Interviewer: The target is a HigA family addiction module antidote protein from Aurantimonadaceae: MPSFARPIHPGEYLREEYLVPLGLSAGSLARRLSLPRTRIERIVKKEVGISSDTALRLGRYFGTRQQFWTNFQHAYELETGARTLAGELEAITPRSEEQGAA

The starting minibinder is: MSLAERIEEVLREAAERRGVRYAYQRVPGAFILAEVDPSDPEERLRVVFQVDDSDVSEEEILEEARRRLGV

Computed backbone of the complex, before any changes:
Amino acid sequence: MPSFARPIHPGEYLREEYLVPLGLSAGSLARRLSLPRTRIERIVKKEVGISSDTALRLGRYFGTRQQFWTNFQHAYELETGARTLAGELEAITPRSEEQGAA
Amino acid sequence: MSLAERIEEVLREAAERRGVRYAYQRVPGAFILAEVDPSDPEERLRVVFQVDDSDVSEEEILEEARRRLGV
């Protein structure tokens, strides 16, 4: 990844744009979502992603647009995955380029 | 070029001028750009701008980034 720019993890976005301005701790949010504190803590520390279960609860609690959190997580995974897997993806021969393909 | 490649060209110029780092993310219905303080061990974000709930073109995103970052 370039030293000057990186993707935004959905957990740090949750922390900076929701938890901090609202004065909510990870523990307080976890209680409101009926989730373990450590799950929210790991998310906001960018240690794990947002599962679909957590994303649905966040959407209900914060009233975000349909699928915002799942879409954010998906986009983050694609962006980071594309950078990490570039060499491996190049090693896969597209089916249209295989010998004997019509 | 992808939006990611194009935005990173803009961000490289801005980062060199300002001594900060950037973070960004395109999601359906939004584009988010933030500043990151390189001296902060937690790499806290400060959102510079966010475009929400629009079918904003890649060119419009790039123009807004240049405007907001002064490049």
């Amino acid at each position: 990844m370039p030293s000057f720019a990186r993707p935004i993890h959905p957990g740090e976005y949750l922390r900076e744009e929701y938890l901090v301005p609202l004065g909510l701790s990870a523990g307080s949010l976890a209680r409101r979502l009926s989730l373990p504190r450590t799950r929210i803590e790991r998310i906001v520390k960018k240690e794990v992603g947002i599962s679909s279960d957590t994303a649905l609860r966040l959407g209900r609690y914060f009233g975000t647009r349909q699928q915002f959190w799942t879409n954010f997580q998906h986009a983050y995974e694609l962006e980071t995955g594309a950078r990490t897997l570039a060499g491996e993806l190049e090693a896969i021969t597209p089916r249209s380029e295989e010998q004997g393909a019509a | 070029m992808s939006l990611a490649e194009r935005i990173e060209e803009v961000l490289r110029e801005a980062a060199e001028r300002r001594g900060v780092r950037y973070a960004y993310q395109r999601v359906p219905g939004a584009f988010i750009l933030a500043e990151v303080d390189p001296s902060d061990p937690e790499e806290r974000l400060r959102v510079v701008f966010q475009v929400d709930d629009s079918d904003v073109s890649e060119e419009e995103i790039l123009e807004e980034a240049r405007r907001r970052l002064g490049v």

Designer: All structures and binding outcomes here are computed, not measured.

Interviewer: What happens with Ala15Val/Tyr24His in the binder?

Designer: The modelled interface deteriorates sharply. Val15, in the first helix, gains contact with target Phe4. On the first strand, His24 keeps tyrosine's backbone hydrogen bond to target Arg6 but loses the one to Ile8. Binder Glu8 also loses its salt bridge to target Arg83.

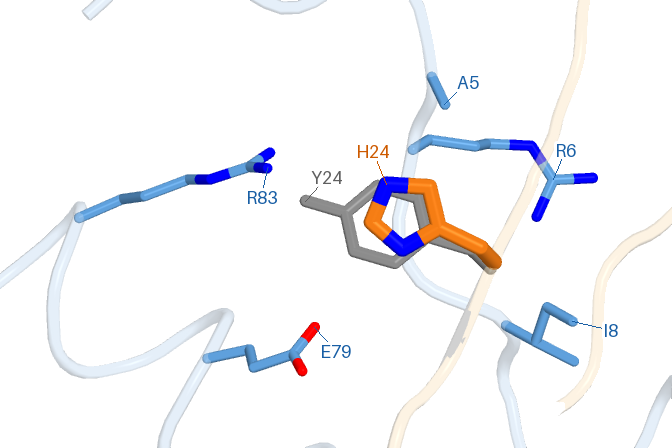
Tyr24His near target Ala5, Arg6 and Ile8, with the old side chain gray, the new one orange and target residues blue. These views use one predicted model apiece and draw its polar contacts as dashes; the discussion ignores those that don't recur across predictions.

Interviewer: And Glu8Arg/Val36Phe?

Designer: This pair is predicted to diminish binding. Phe36, on the second strand, reaches target Arg6, but helical Arg8 forfeits the salt bridge to target Arg83. Binder Arg44 loses its bridge to target Glu16 too, so lost charge pairing may outweigh added packing.

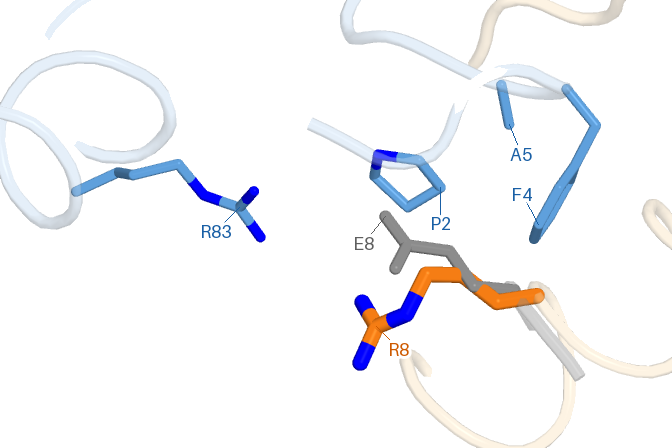
Glu8Arg near target Phe4 and Arg83.

Interviewer: What about Val27Arg/Val47Asn?

Designer: It is predicted to diminish binding greatly. Position 27 trades target Phe72 for Phe68, and position 47, on the third strand, lets go of target Glu17. A charged side chain may suit that aromatic patch poorly, though either substitution could be responsible.

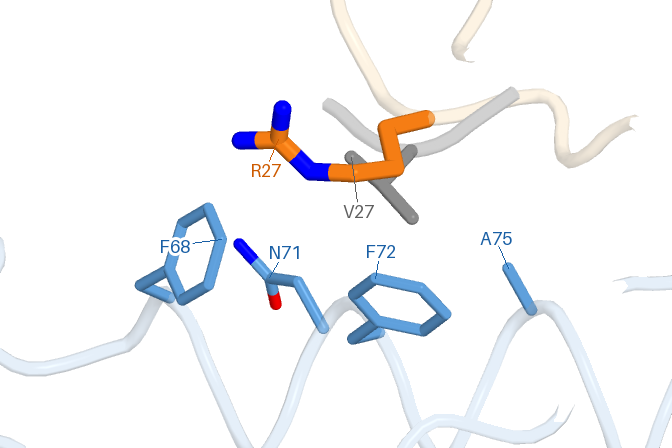
Val27Arg beside target Phe68 and Phe72.

Interviewer: How does Tyr24Phe/Arg44Gln fare?

Designer: The modelled interface deteriorates badly. Phe24 loses the backbone bond to target Ile8, while neutral Gln44, in a loop, cannot keep arginine's salt bridge to target Glu16.

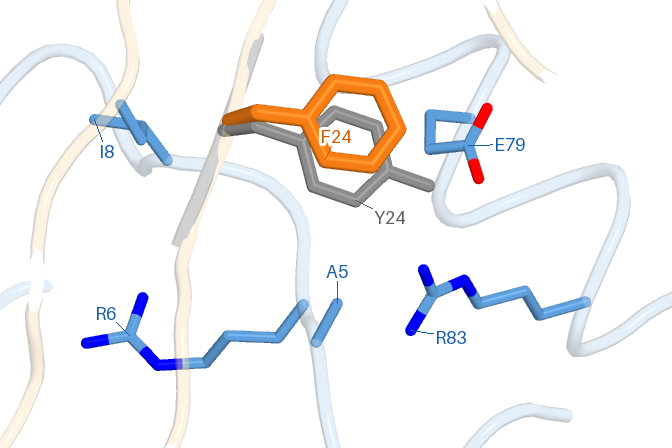
Tyr24Phe with target Arg6, Ile8, Glu79 and Arg83.

Interviewer: And Arg21Leu/Tyr24Arg?

Designer: Predicted binding diminishes steeply. Arg24 pairs with target Glu79, but sits near the target's positive Arg83 and loses the backbone bond to Ile8. Earlier on the strand, Leu21 gives up arginine's contacts with target Ser3 and Phe4.

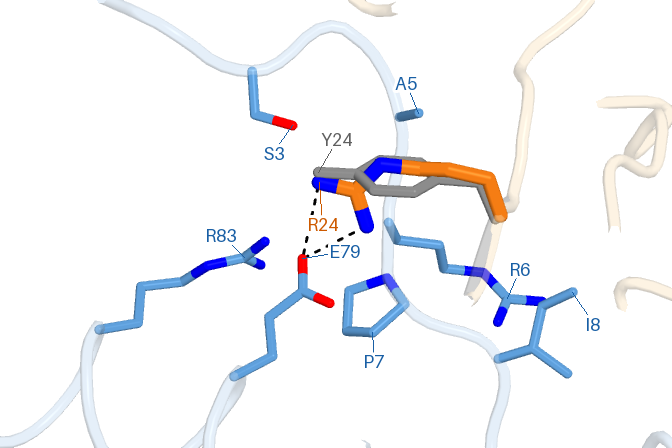
Tyr24Arg near target Ile8, Glu79 and Arg83.

Interviewer: What does Val27Ile/Leu45Ile do?

Designer: The modelled interface improves, making this the best design so far, and both substitutions carry forward. Where valine touched target Phe72, Ile27 also reaches Phe68 and Ala75. Ile45, on the third strand, stays against target Glu12 and Glu16 but leaves Ile8, and binder Glu8 and Arg44 lose their salt bridges. Fuller hydrophobic packing at 27 is a plausible cause, though this step doesn't isolate it.

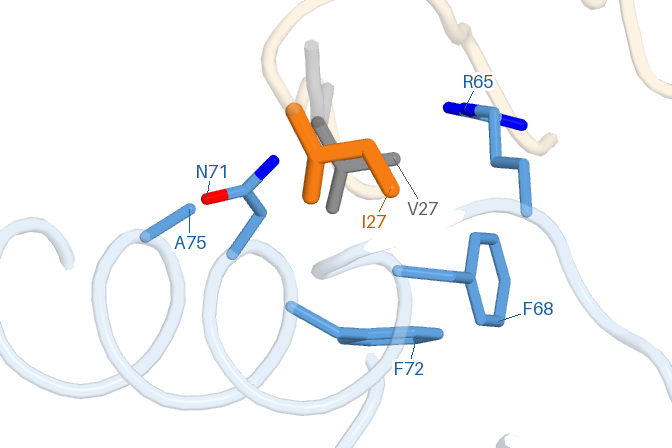
Val27Ile beside target Phe68, Phe72 and Ala75.

Interviewer: From that design, what about Glu8Lys/Asp52Tyr?

Designer: It is predicted to diminish binding. Lys8 brings a positive charge near target Arg83, and Tyr52 removes a loop salt bridge to target Arg65. Both arginines would be expected to prefer acidic neighbors.

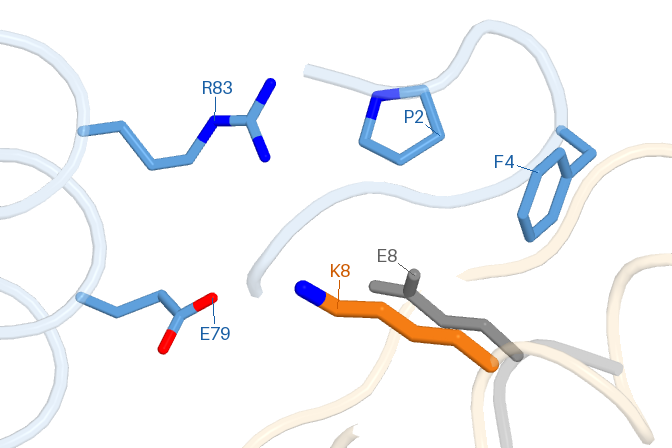
Glu8Lys near target Phe4, Glu79 and Arg83.

Interviewer: And Glu16Ala/Tyr24Phe?

Designer: The modelled interface deteriorates severely. Binder position 16, in the helix, has no lasting target contact with either residue. Phe24 loses its contact with target Ala5 and its backbone bond to Ile8, making it the likelier cause.

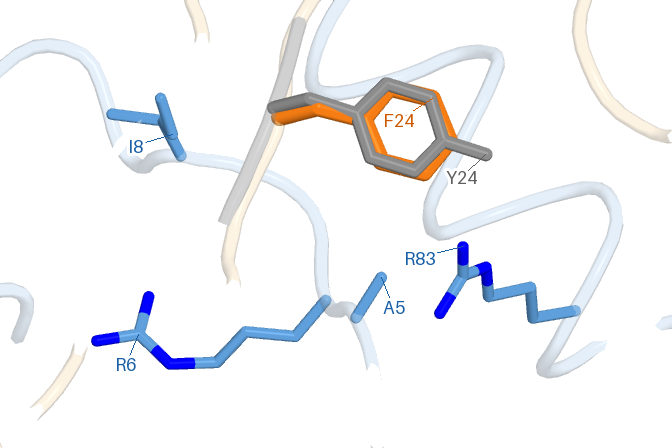
Tyr24Phe with target Ala5, Arg6 and Ile8.

Interviewer: How about Tyr24Leu/Ile32Val?

Designer: This step is predicted to diminish binding sharply. Leu24 also loses target Ala5 and Ile8, and binder Tyr22 drops its backbone bond to target Phe4, suggesting looser strand pairing. On the second strand, the shorter Val32 keeps target Ile8 and Tyr13 but no longer reaches Phe72.

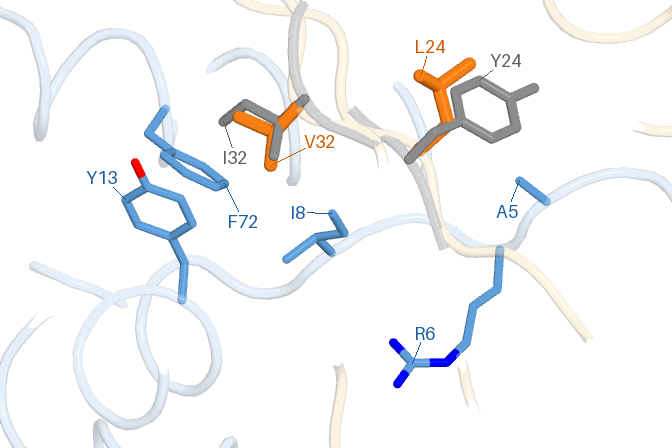
Tyr24Leu/Ile32Val with target Ala5, Ile8, Tyr13 and Phe72.

Interviewer: What comes of Leu11Met/Gln50Asp?

Designer: A large deterioration in the modelled interface. Helical Met11 keeps target Phe4 and adds Ala5. Asp50, on the third strand, retains the hydrogen bond to target Tyr13 but places a negative charge near Glu17, and that repulsion may outweigh the extra packing.

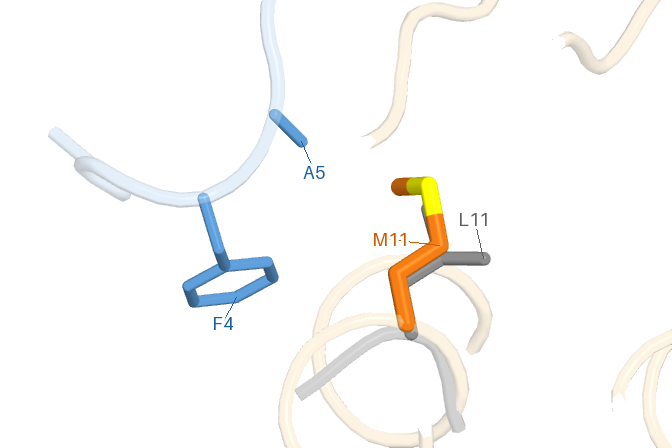
Leu11Met beside target Phe4 and Ala5.

Interviewer: And Tyr24Phe alone?

Designer: Removing just that hydroxyl is predicted to diminish binding greatly. Position 24 loses target Ala5 and the backbone bond to Ile8, while binder Glu8, Leu11 and Arg21 all come away from target Phe4. Histidine, arginine and leucine lose that same bond, so I infer that tyrosine helps seat the strand. These contacts don't show how its hydroxyl does so.

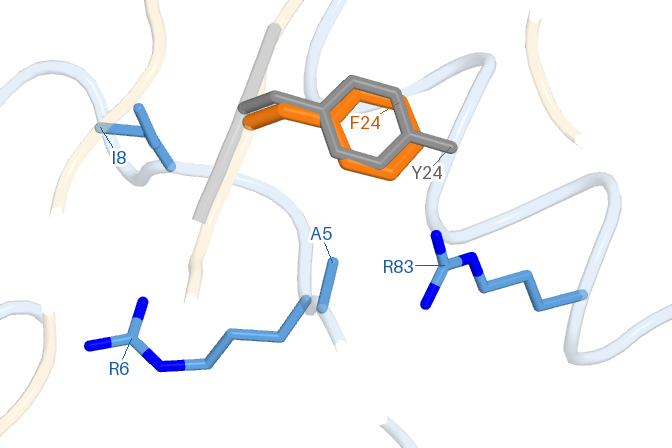
Tyr24Phe near target Ala5, Ile8 and Arg83.

Interviewer: What about Ala23Met/Gln50Asp?

Designer: The modelled interface deteriorates heavily. Met23 touches target Arg6 and Ile8 as alanine did, but binder Tyr22 loses its backbone bond to Arg6, perhaps through crowding. Asp50 again lies near target Glu17, so the blame can't be assigned.

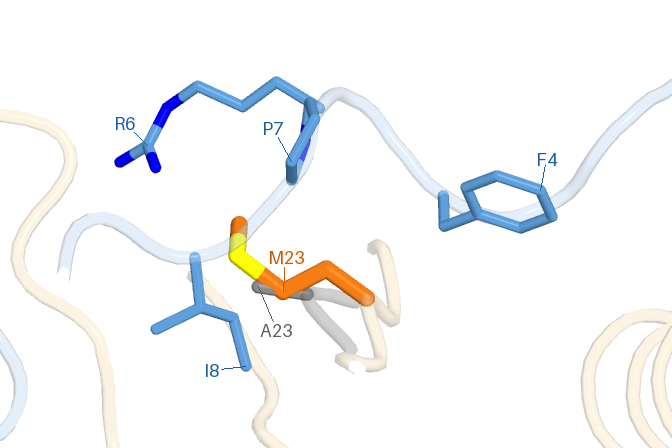
Ala23Met beside target Arg6 and Ile8.

Interviewer: And Tyr22Val/Pro28Thr?

Designer: Predicted binding is greatly diminished. Val22 preserves the backbone bonds to target Phe4 and Arg6. Thr28, however, loses proline's backbone hydrogen bond to target Arg65 and its packing against Asn71. Proline's rigidity may hold that loop in position.

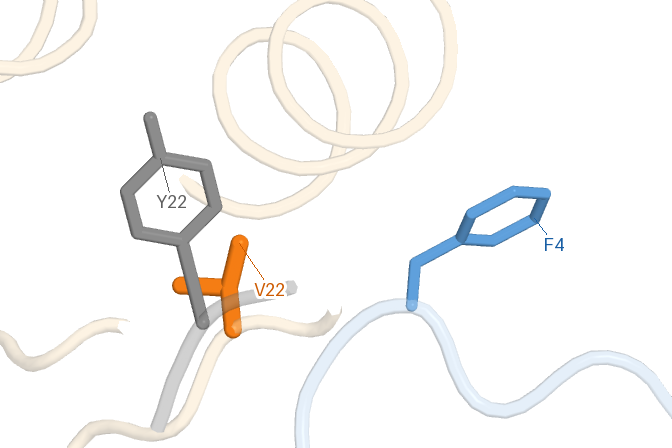
Tyr22Val beside target Phe4.

Interviewer: What does Asp53Asn do?

Designer: The modelled interface is essentially unchanged, and the substitution isn't kept. Neither residue engages the target steadily from this loop position, so its charge seems to matter little.

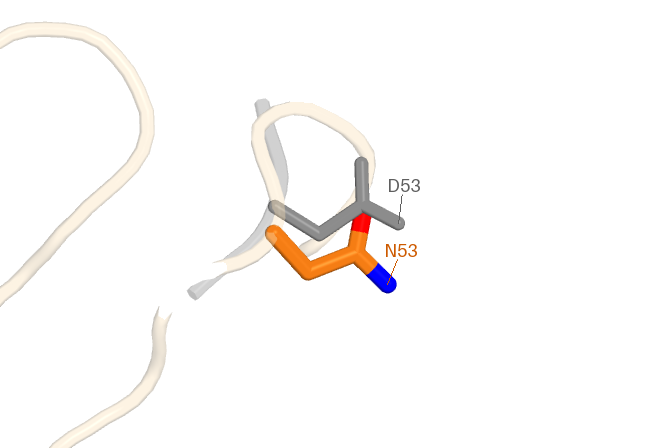
Asp53Asn, with no target residue close enough to be drawn.

Interviewer: How does Ala15Gly/Pro28Phe fare?

Designer: It is predicted to diminish binding severely. Phe28 only grazes target Arg65 and Asn71, which proline held. Gly15, like alanine, hardly meets target Phe4, but binder Glu8, Leu11 and Arg21 now lose that ring, possibly because glycine loosens the helix.

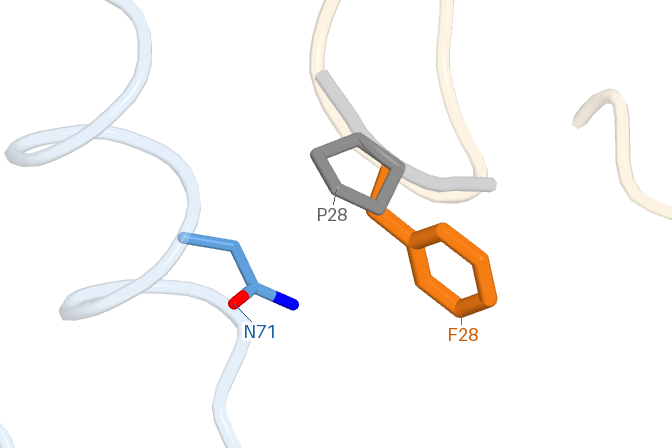
Pro28Phe near target Asn71.

Interviewer: And Ala23Leu/Pro28Gln?

Designer: The modelled interface deteriorates sharply. Leu23 keeps target Arg6 and Ile8, yet binder Tyr22 loses its backbone bond to Arg6, as it did with methionine. Gln28 gives up proline's hold on target Arg65 and Asn71. Both changes could contribute.

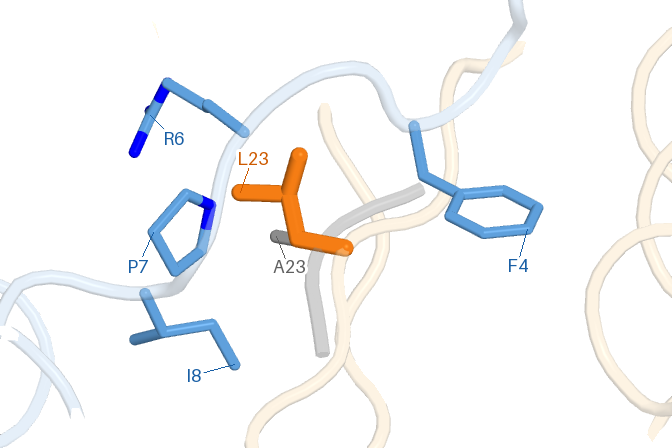
Ala23Leu beside target Arg6 and Ile8.

Interviewer: What about Val20Ala?

Designer: It is predicted to boost binding, and it is kept. Neither residue makes lasting target contact from this loop. Elsewhere, binder Glu8 and Arg44 regain salt bridges to target Arg83 and Glu16 respectively, while binder Val47 leaves target Tyr13. The effect appears indirect, and the contacts don't reveal its mechanism.

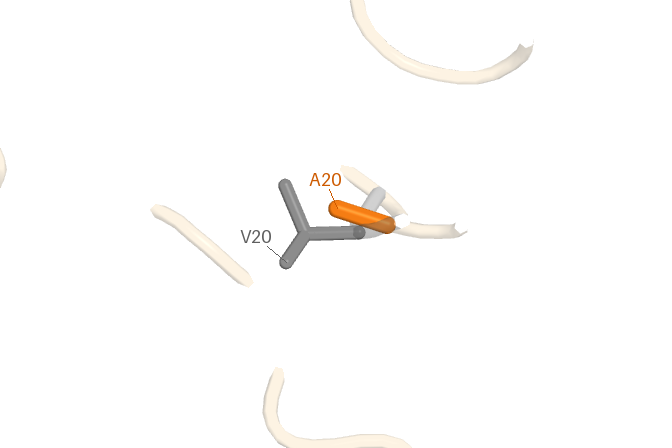
Val20Ala, with no target residue close enough to be drawn.

Interviewer: Which design comes out best overall?

Designer: The one carrying Val20Ala/Val27Ile/Leu45Ile, whose interface is confidently modelled and improves on the start: MSLAERIEEVLREAAERRGARYAYQRIPGAFILAEVDPSDPEERIRVVFQVDDSDVSEEEILEEARRRLGV

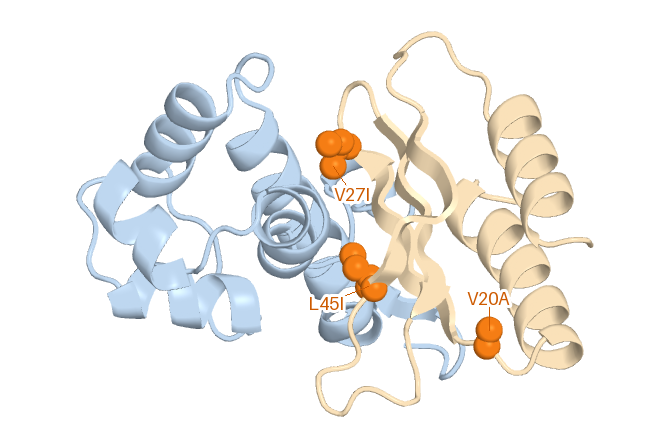
The final complex, target pale blue and binder pale orange, with Val20Ala/Val27Ile/Leu45Ile as orange spheres.

Interviewer: So what does this target want from a binder?

Designer: The predictions favor a strand whose positions 22 and 24 pair with the target backbone at Phe4, Arg6 and Ile8. Tyrosine at 24 is the clearest requirement, and in the final model it also hydrogen-bonds to target Arg83. They favor hydrophobic side chains such as binder Ile27 and Ile32 around target Phe72, and Leu11 against target Phe4. Around these, binder Glu8, Glu43 and Arg44 complement target Arg83, Arg6 and Glu16 respectively, and neutral Gln50 bonds to target Tyr13. Off the contact surface, alanine is favored over valine at binder position 20.

On evidence from paired substitutions only, the predictions also favor keeping the binder's small Ala23 and rigid Pro28, and avoiding positive charge at its positions 8 and 27 and negative charge at 50.